Designing a nanobody against a bacterial glutathione S-transferase

The surface this nanobody covers on its target, a bacterial glutathione S-transferase, is the face of a helix together with the strands and loops beside it. The helix presents phenylalanines among smaller side chains and a lysine, one strand supplies a tyrosine, and a loop adds a proline followed by a tryptophan.

Target sequence: MAPASDTTLRIEDAVNDLCPWSGKPIVPEALTLYNGAVVGFCDAACRDKFARAVASFEDALRARRVANAGLHQ

Starting nanobody: QVQLVQSGGGLVQAGGSLRLSCAASVRASNIPSMGWYRQAPGKQRELVADILANGSTKYADSGKGRFTISRDNAKNTVYLQMNRLKPEDTAVYYCHALALGGSIHGAWGQGTQVTVSS

Predicted complex (target, then binder):
Amino acid sequence: MAPASDTTLRIEDAVNDLCPWSGKPIVPEALTLYNGAVVGFCDAACRDKFARAVASFEDALRARRVANAGLHQ
Amino acid sequence: QVQLVQSGGGLVQAGGSLRLSCAASVRASNIPSMGWYRQAPGKQRELVADILANGSTKYADSGKGRFTISRDNAKNTVYLQMNRLKPEDTAVYYCHALALGGSIHGAWGQGTQVTVSS
């Protein structure tokens, strides 16, 4: 039995059937986690694009909270 | 599912300019990515430009230097300013958004025709 640190994400756990970029079926080789949910993609490039988009979104939310909290820091 | 509504487009002479707009029909949601694609008759849909929530942009070579993508995060609206238009820019232009609210999905706008006459 593999150690818990080697746990592989499973396609049957994915919350989506279709790649949100291409609309093609997801594949087991292109999975990631988002907020504890497994998300699937049609290829690794789409998975990596999703990760960059999410990171960018989280950065934008952080910047927005700083701006809304006040302009004098 | 997020719905995207496009506006802009139309017929313009070569060398002219157009500005495309695309807005999410629901109030602001988790939309990490918005972008523009185009499809000319007999060709596959291709990326024109995309923009991430933090303002990071990417442009296809065909429009680089002539097209500018921008977004208003508060309105979940993306714009494409197209300058120095050429007949080869003639296509149906579609906006796309990655949405995270509710289900995780990609949404597409209805498409708008851009026709550049010589």

The structures and outcomes here are all computed rather than measured, with each mutation's effect inferred from how a structure prediction model rates the interface. Numbering runs sequentially along each chain and follows no antibody scheme.

At the start, the binder's CDR1 and CDR2 lie against the target helix around Ala53, Ser56 and Phe57, and binder Asp50 forms a salt bridge with target Lys49. CDR3 covers target Pro20, Trp21, Tyr34, Val39 and Phe50. Each candidate is made from and compared with the parent sequence, meaning the best design so far. Mutations are always in the binder and carry forward only when the candidate scores above its parent.

1. Leu98Gly/Leu100Met changes two CDR3 leucines: Leu98 rests on target Pro20, Trp21 and Phe50, and Leu100 on Tyr34 and Phe50. The candidate scores far below the parent sequence. The model cannot place it reliably on the target. Stripping away the side chain at 98 probably leaves a hydrophobic cavity, although the methionine may share the blame.

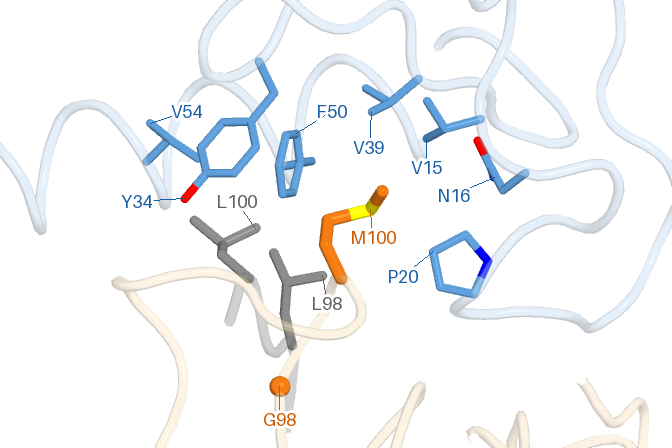
Leu98Gly/Leu100Met near target Pro20, Tyr34 and Phe50, with old side chains in gray, new ones in orange and target residues in blue. Only one of the repeated predictions is pictured each time, with dashes for its possible hydrogen bonds; the description keeps to bonds found in a majority of the models.

2. Ser33Gly/Ala53Gly alters CDR1 Ser33, which touches target Trp21, and CDR2 Ala53, which meets target Phe57 and makes a backbone hydrogen bond to target Ser56. The predicted effect is strongly negative, and no dependable binding mode emerges. Glycine removes packing surface and loosens the backbone, either of which could unsettle these loops.

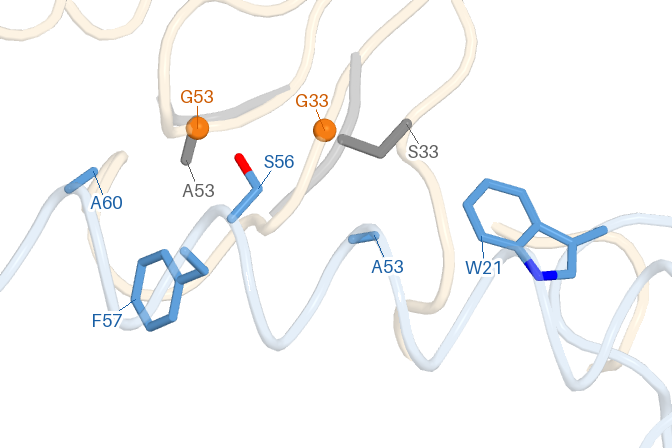
Ser33Gly/Ala53Gly laid onto the parent's pose, beside target Trp21, Ser56 and Phe57.

3. Asn30Ser shortens a CDR1 residue lying against target Phe57. Predicted affinity is essentially unchanged, so Asn30 stays. Serine only grazes the ring, suggesting that this contact contributes little.

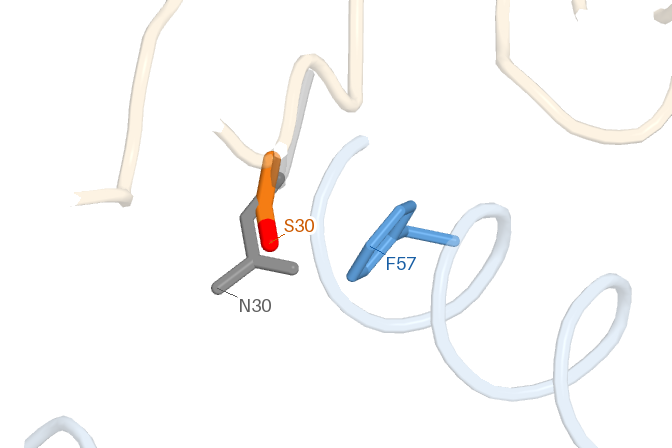
Asn30Ser beside target Phe57.

4. Pro32Ala/Lys58Asp replaces a CDR1 proline that sits on target Ala53 and Phe57, and a CDR2 lysine with no lasting target contact. The modelled interaction gets stronger, and both mutations are kept. Ala32 retains the proline's partners, Asp58 finds no steady partner, and binder Leu100 now reaches target Val54. The loops may settle better without proline, or the charge reversal may suit nearby target Lys49, but the two effects are not separated.

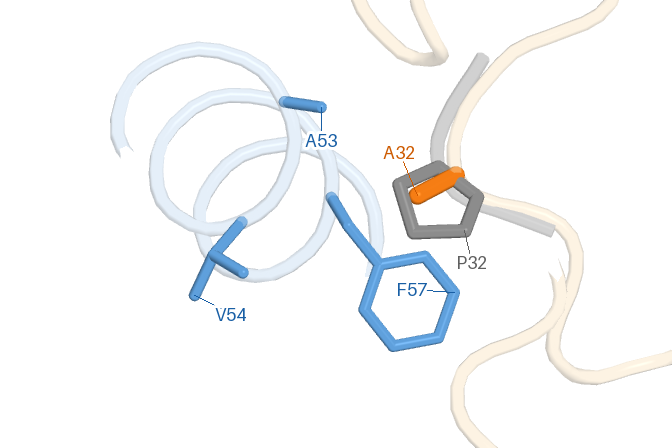
Pro32Ala with target Ala53, Val54 and Phe57.

5. Ile104Val/Gly106Val redistributes bulk in CDR3, where Ile104 contacts target Tyr34, Val39 and Phe50, and Gly106 hardly reaches Pro20. The pair is predicted to boost binding and joins the parent sequence. Val104 gives up Val39, Val106 settles on Pro20, and binder Gly101 and Gly102 gain backbone hydrogen bonds to target Tyr34 and Asn35, respectively. A better seated CDR3 plausibly outweighs the contacts lost between binder Ala32 and target Ala53 and between binder Leu98 and target Pro20.

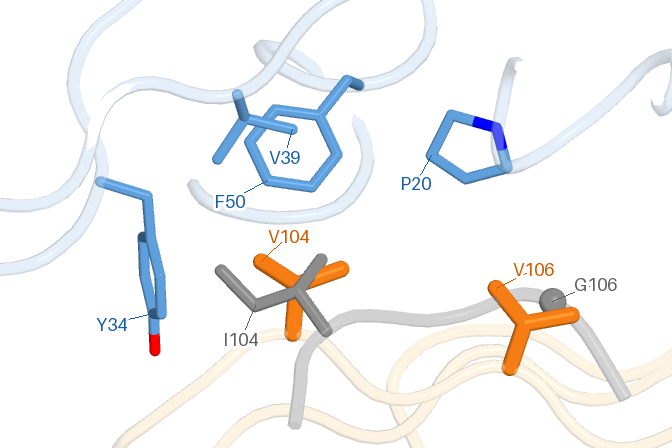
Ile104Val/Gly106Val with target Pro20, Tyr34, Val39 and Phe50.

6. Asp58Trp/Val104Phe puts aromatics in place of Asp58, which brushes target Lys49, and Val104, which lies on target Tyr34 and Phe50. Predicted affinity decreases. Trp58 has no stable contact, while Phe104 leaves Tyr34 and touches target Asn16, Pro20, Val39 and Phe50. The cost could come from that shift or from removing a negative charge near Lys49.

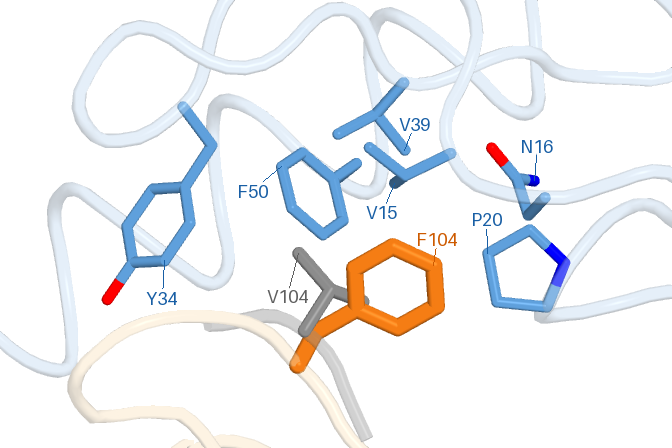
Val104Phe among target Asn16, Pro20, Tyr34, Val39 and Phe50.

7. Leu98Tyr changes only the leucine nestled against target Trp21 and Phe50. The modelled interaction gets much weaker, with no trustworthy placement of the nanobody. The space probably fits a leucine too closely to accept a longer, rigid ring with a polar hydroxyl.

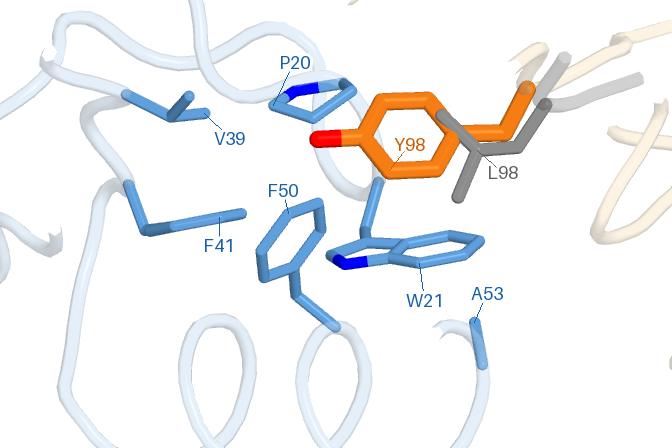
Leu98Tyr among target Pro20, Trp21, Phe41 and Phe50.

8. Ser56Asp adds a charge at the binder's own Ser56, a CDR2 residue without a consistent target contact. It scores level with the parent sequence and is not kept. The aspartate also stays clear of the target, which likely explains the indifference.

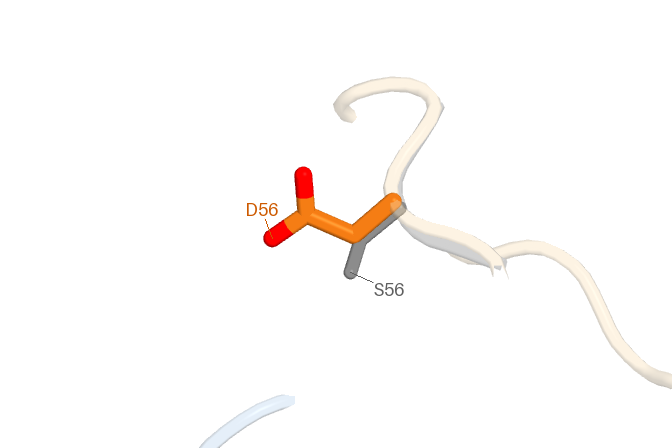
Binder mutation Ser56Asp, with no target residue close enough to be drawn.

9. Val106Phe enlarges the CDR3 side chain resting on target Pro20. This is predicted to diminish binding. Phe106 reaches target Pro20, Trp21 and Phe50, and binder Trp108 picks up Pro20. However, binder Ser33 and Leu98 both lose Trp21, and binder His96 loses its hydrogen bond to the Pro20 backbone. The ring seems to win its contacts by displacing its neighbours.

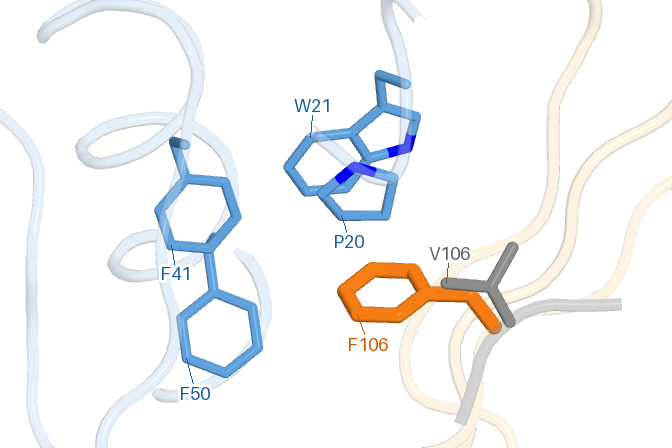
Val106Phe with target Pro20, Trp21, Phe41 and Phe50.

10. Asn54Val/Leu100Ser replaces a CDR2 asparagine that hydrogen bonds to target Ser56 through both backbone and side chain, and a leucine spanning target Tyr34, Phe50, Val54 and Phe57. Predicted affinity decreases sharply, and the model settles on no convincing complex. Either mutation could be responsible, since valine has no side-chain group for hydrogen bonding and serine is too small and polar to cover that hydrophobic patch.

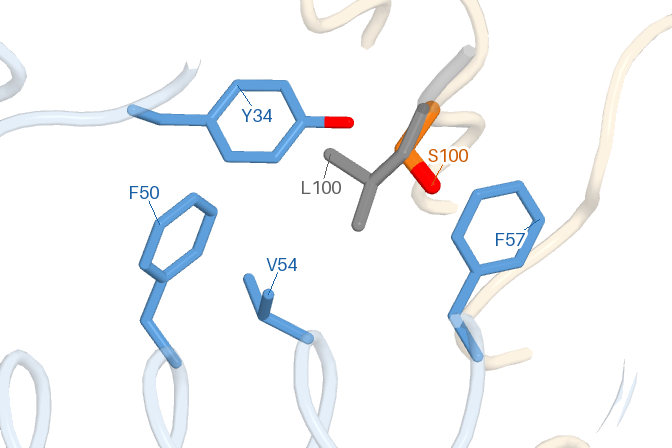
Leu100Ser laid onto the parent's pose, with target Tyr34, Phe50, Val54 and Phe57.

11. Ser29Ala/Asn30Trp changes CDR1 where Ser29 skims target Phe57, Leu61 and Arg64, and Asn30 by now only brushes Phe57. The predicted effect is neutral, and the parent sequence stands. Ala29 lightly touches Arg64, and even tryptophan makes only glancing contact with Phe57, so these positions appear peripheral.

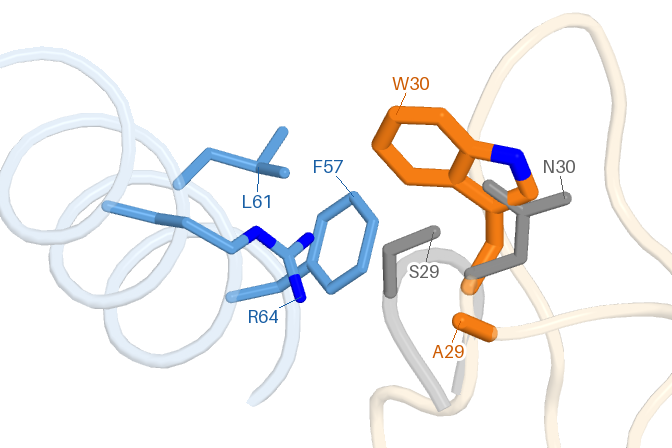
Ser29Ala/Asn30Trp near target Phe57, Leu61 and Arg64.

12. Ala53Ile/Val104Met enlarges binder Ala53, which has a backbone hydrogen bond to target Ser56, and Val104, which contacts target Tyr34 and Phe50. The candidate scores above the parent sequence and replaces it. Ile53 trades the hydrogen bond for packing against target Ser56 and Ala60, Met104 reaches target Asn16, Pro20, Val39 and Phe50, and binder Asp58 gains a salt bridge to target Lys49. Both larger side chains may fill spare hydrophobic space, though neither can be credited alone.

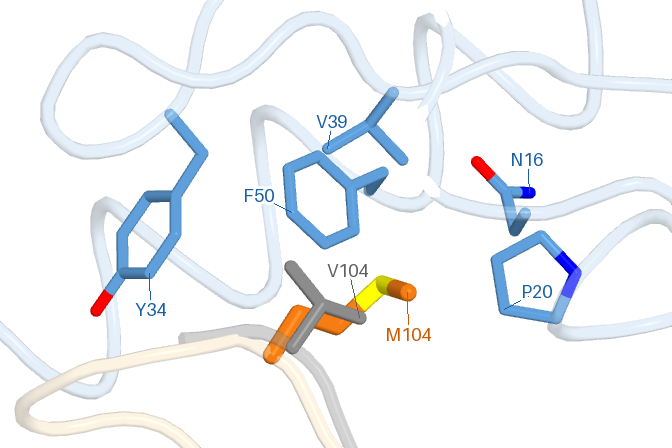
Val104Met among target Asn16, Pro20, Tyr34, Val39 and Phe50.

13. Asn30Ser recurs in this newer background, with the asparagine at the fringe of target Phe57. The modelled interaction holds steady, and the mutation is left out. Serine's contact is just as faint, consistent with a tolerant position on the rim.

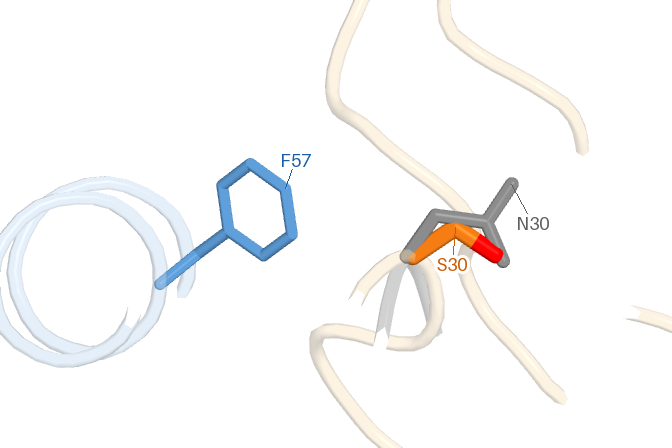
Asn30Ser next to target Phe57.

14. Ser33Met lengthens a small polar CDR1 residue that touches target Trp21. Predicted affinity increases, and Met33 is carried forward. It spans target Trp21, Lys49 and Ala53, while binder Ala32 regains target Ala53. In the binder's framework, Tyr37 moves its hydrogen bond from the Trp21 backbone to Lys49, and Arg45 now bonds to that backbone. Binder Asp58 loses its salt bridge, and His96 its bond to target Pro20. Methionine probably more than compensates by filling the gap between the target's loop and helix.

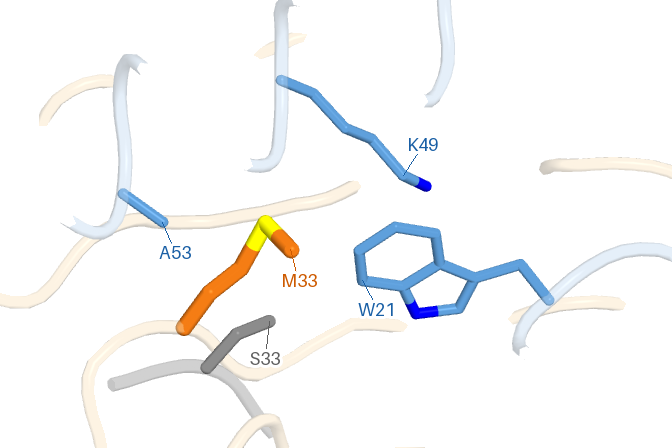
Ser33Met with target Trp21, Lys49 and Ala53.

15. Val106Trp replaces a valine that now contacts both target Pro20 and Trp21. The predicted effect is negative. Trp106 lies on target Asn16 and Pro20 and misses Trp21. Binder His96 recovers its bond to Pro20, but Arg45 loses its bond to Trp21 and Met104 loses contact with target Phe41. As with phenylalanine, a large ring appears to disturb the surrounding fit.

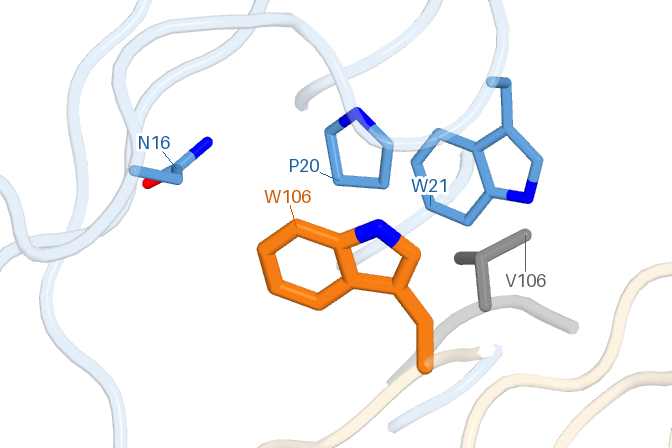
Val106Trp with target Asn16, Pro20 and Trp21.

16. Ser103Arg/Met104Phe alters Ser103, which grazes target Tyr34, and Met104, now lodged against target Tyr34, Val39, Phe41 and Phe50. Predicted binding stays about the same, so neither is adopted. Arg103 remains marginal, and Phe104 covers target Pro20, Tyr34, Val39 and Phe50. Binder Asn30 gains packing on target Phe57, while Leu100 loses Phe50. Phenylalanine thus seems tolerable at 104 here, a caution against blaming it alone for candidate 6.

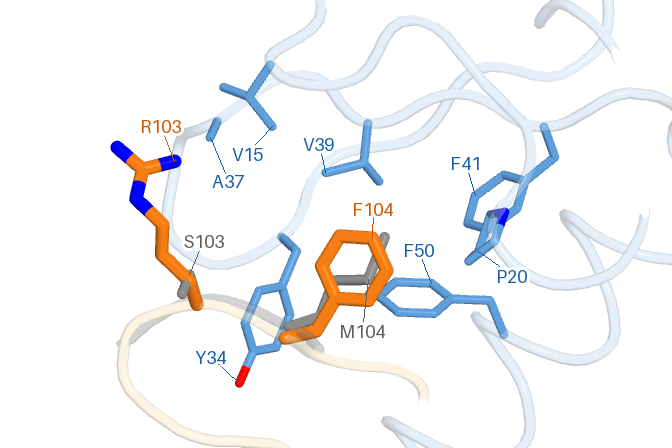
Ser103Arg/Met104Phe near target Pro20, Tyr34, Val39, Phe41 and Phe50.

17. Val106Ala trims the valine lying across target Pro20 and Trp21. It scores far below the parent sequence. Ala106 keeps only Pro20, and binder Arg45 loses its bond to the Trp21 backbone, although His96 regains its bond to Pro20. Alanine is probably too small to support this loop, though the modest contact changes do not fully explain so large a drop.

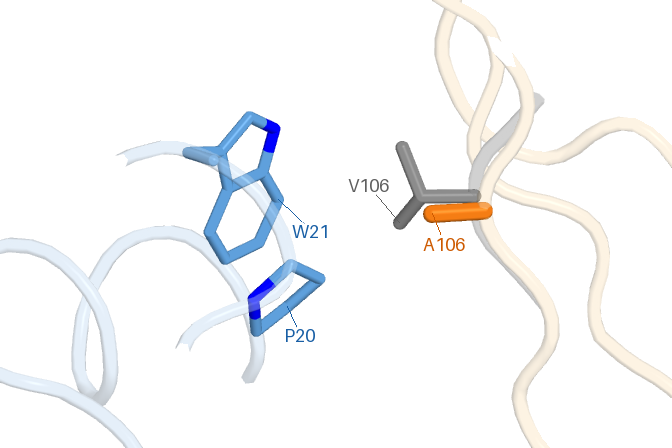
Val106Ala beside target Pro20 and Trp21.

18. Asp50Tyr/Val106Leu changes the CDR2 aspartate paired with target Lys49, along with the valine on target Pro20 and Trp21. Together they are predicted to diminish binding greatly. Tyr50 lies against Trp21 and Lys49 without a salt bridge, and Leu106 holds only Pro20. Binder Met33 loses Lys49, and both it and Ala32 lose target Ala53, while binder Tyr37 and His96 regain hydrogen bonds to the target loop's backbone. The lost charge pair and crowding of Met33 are plausible causes, but leucine may also fit poorly.

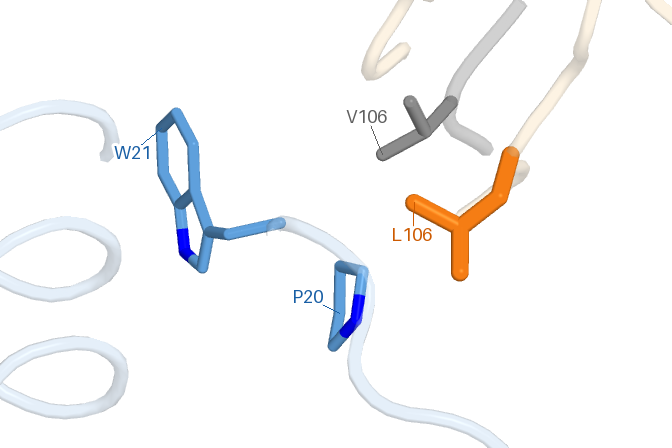
Val106Leu beside target Pro20 and Trp21.

The best design overall is candidate 14, which carries Pro32Ala/Ser33Met/Ala53Ile/Lys58Asp/Ile104Met/Gly106Val relative to the start. It scores far above the starting nanobody, and its interface is predicted with confidence.

Final sequence: QVQLVQSGGGLVQAGGSLRLSCAASVRASNIAMMGWYRQAPGKQRELVADILINGSTDYADSGKGRFTISRDNAKNTVYLQMNRLKPEDTAVYYCHALALGGSMHVAWGQGTQVTVSS

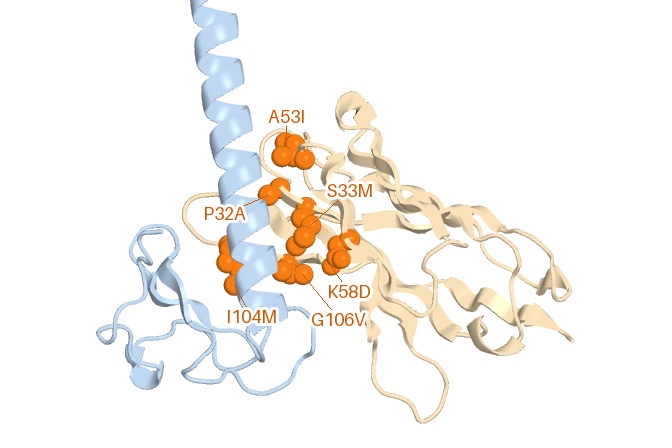
The whole final complex, with the target in pale blue, the binder in pale orange and side chains that differ from the start as orange spheres.

The predictions favor a binder that covers this target's aromatic residues with closely fitted aliphatic side chains. In CDR3, that means Leu98 against target Trp21 and Phe50, Leu100 across target Tyr34, Phe50, Val54 and Phe57, and Val106 on target Pro20 and Trp21. Position 104 accommodates a wider range of hydrophobic residues. Met33, bridging the target's loop and helix, is the one gain traced to a single mutation, while Ala32 and Ile53, both lying along the helix, come from favorable pairs.

Around that core, the favored design keeps binder Asp50 and Tyr37 on target Lys49, Asn54 on target Ser56, Arg45 and His96 on target Trp21, and the backbone of Gly101 and Gly102 on target Tyr34 and Asn35. The predictions argue against tyrosine at binder position 98 and against either alanine or a large aromatic at 106, even when the ring touches more of the target. Paired mutations also caution against glycine at 33, 53 or 98, serine at 100, and replacing Asp50 or Asn54. The substitutions tried at binder positions 29, 30, 56 and 103, on or beyond the rim, bring no predicted gain.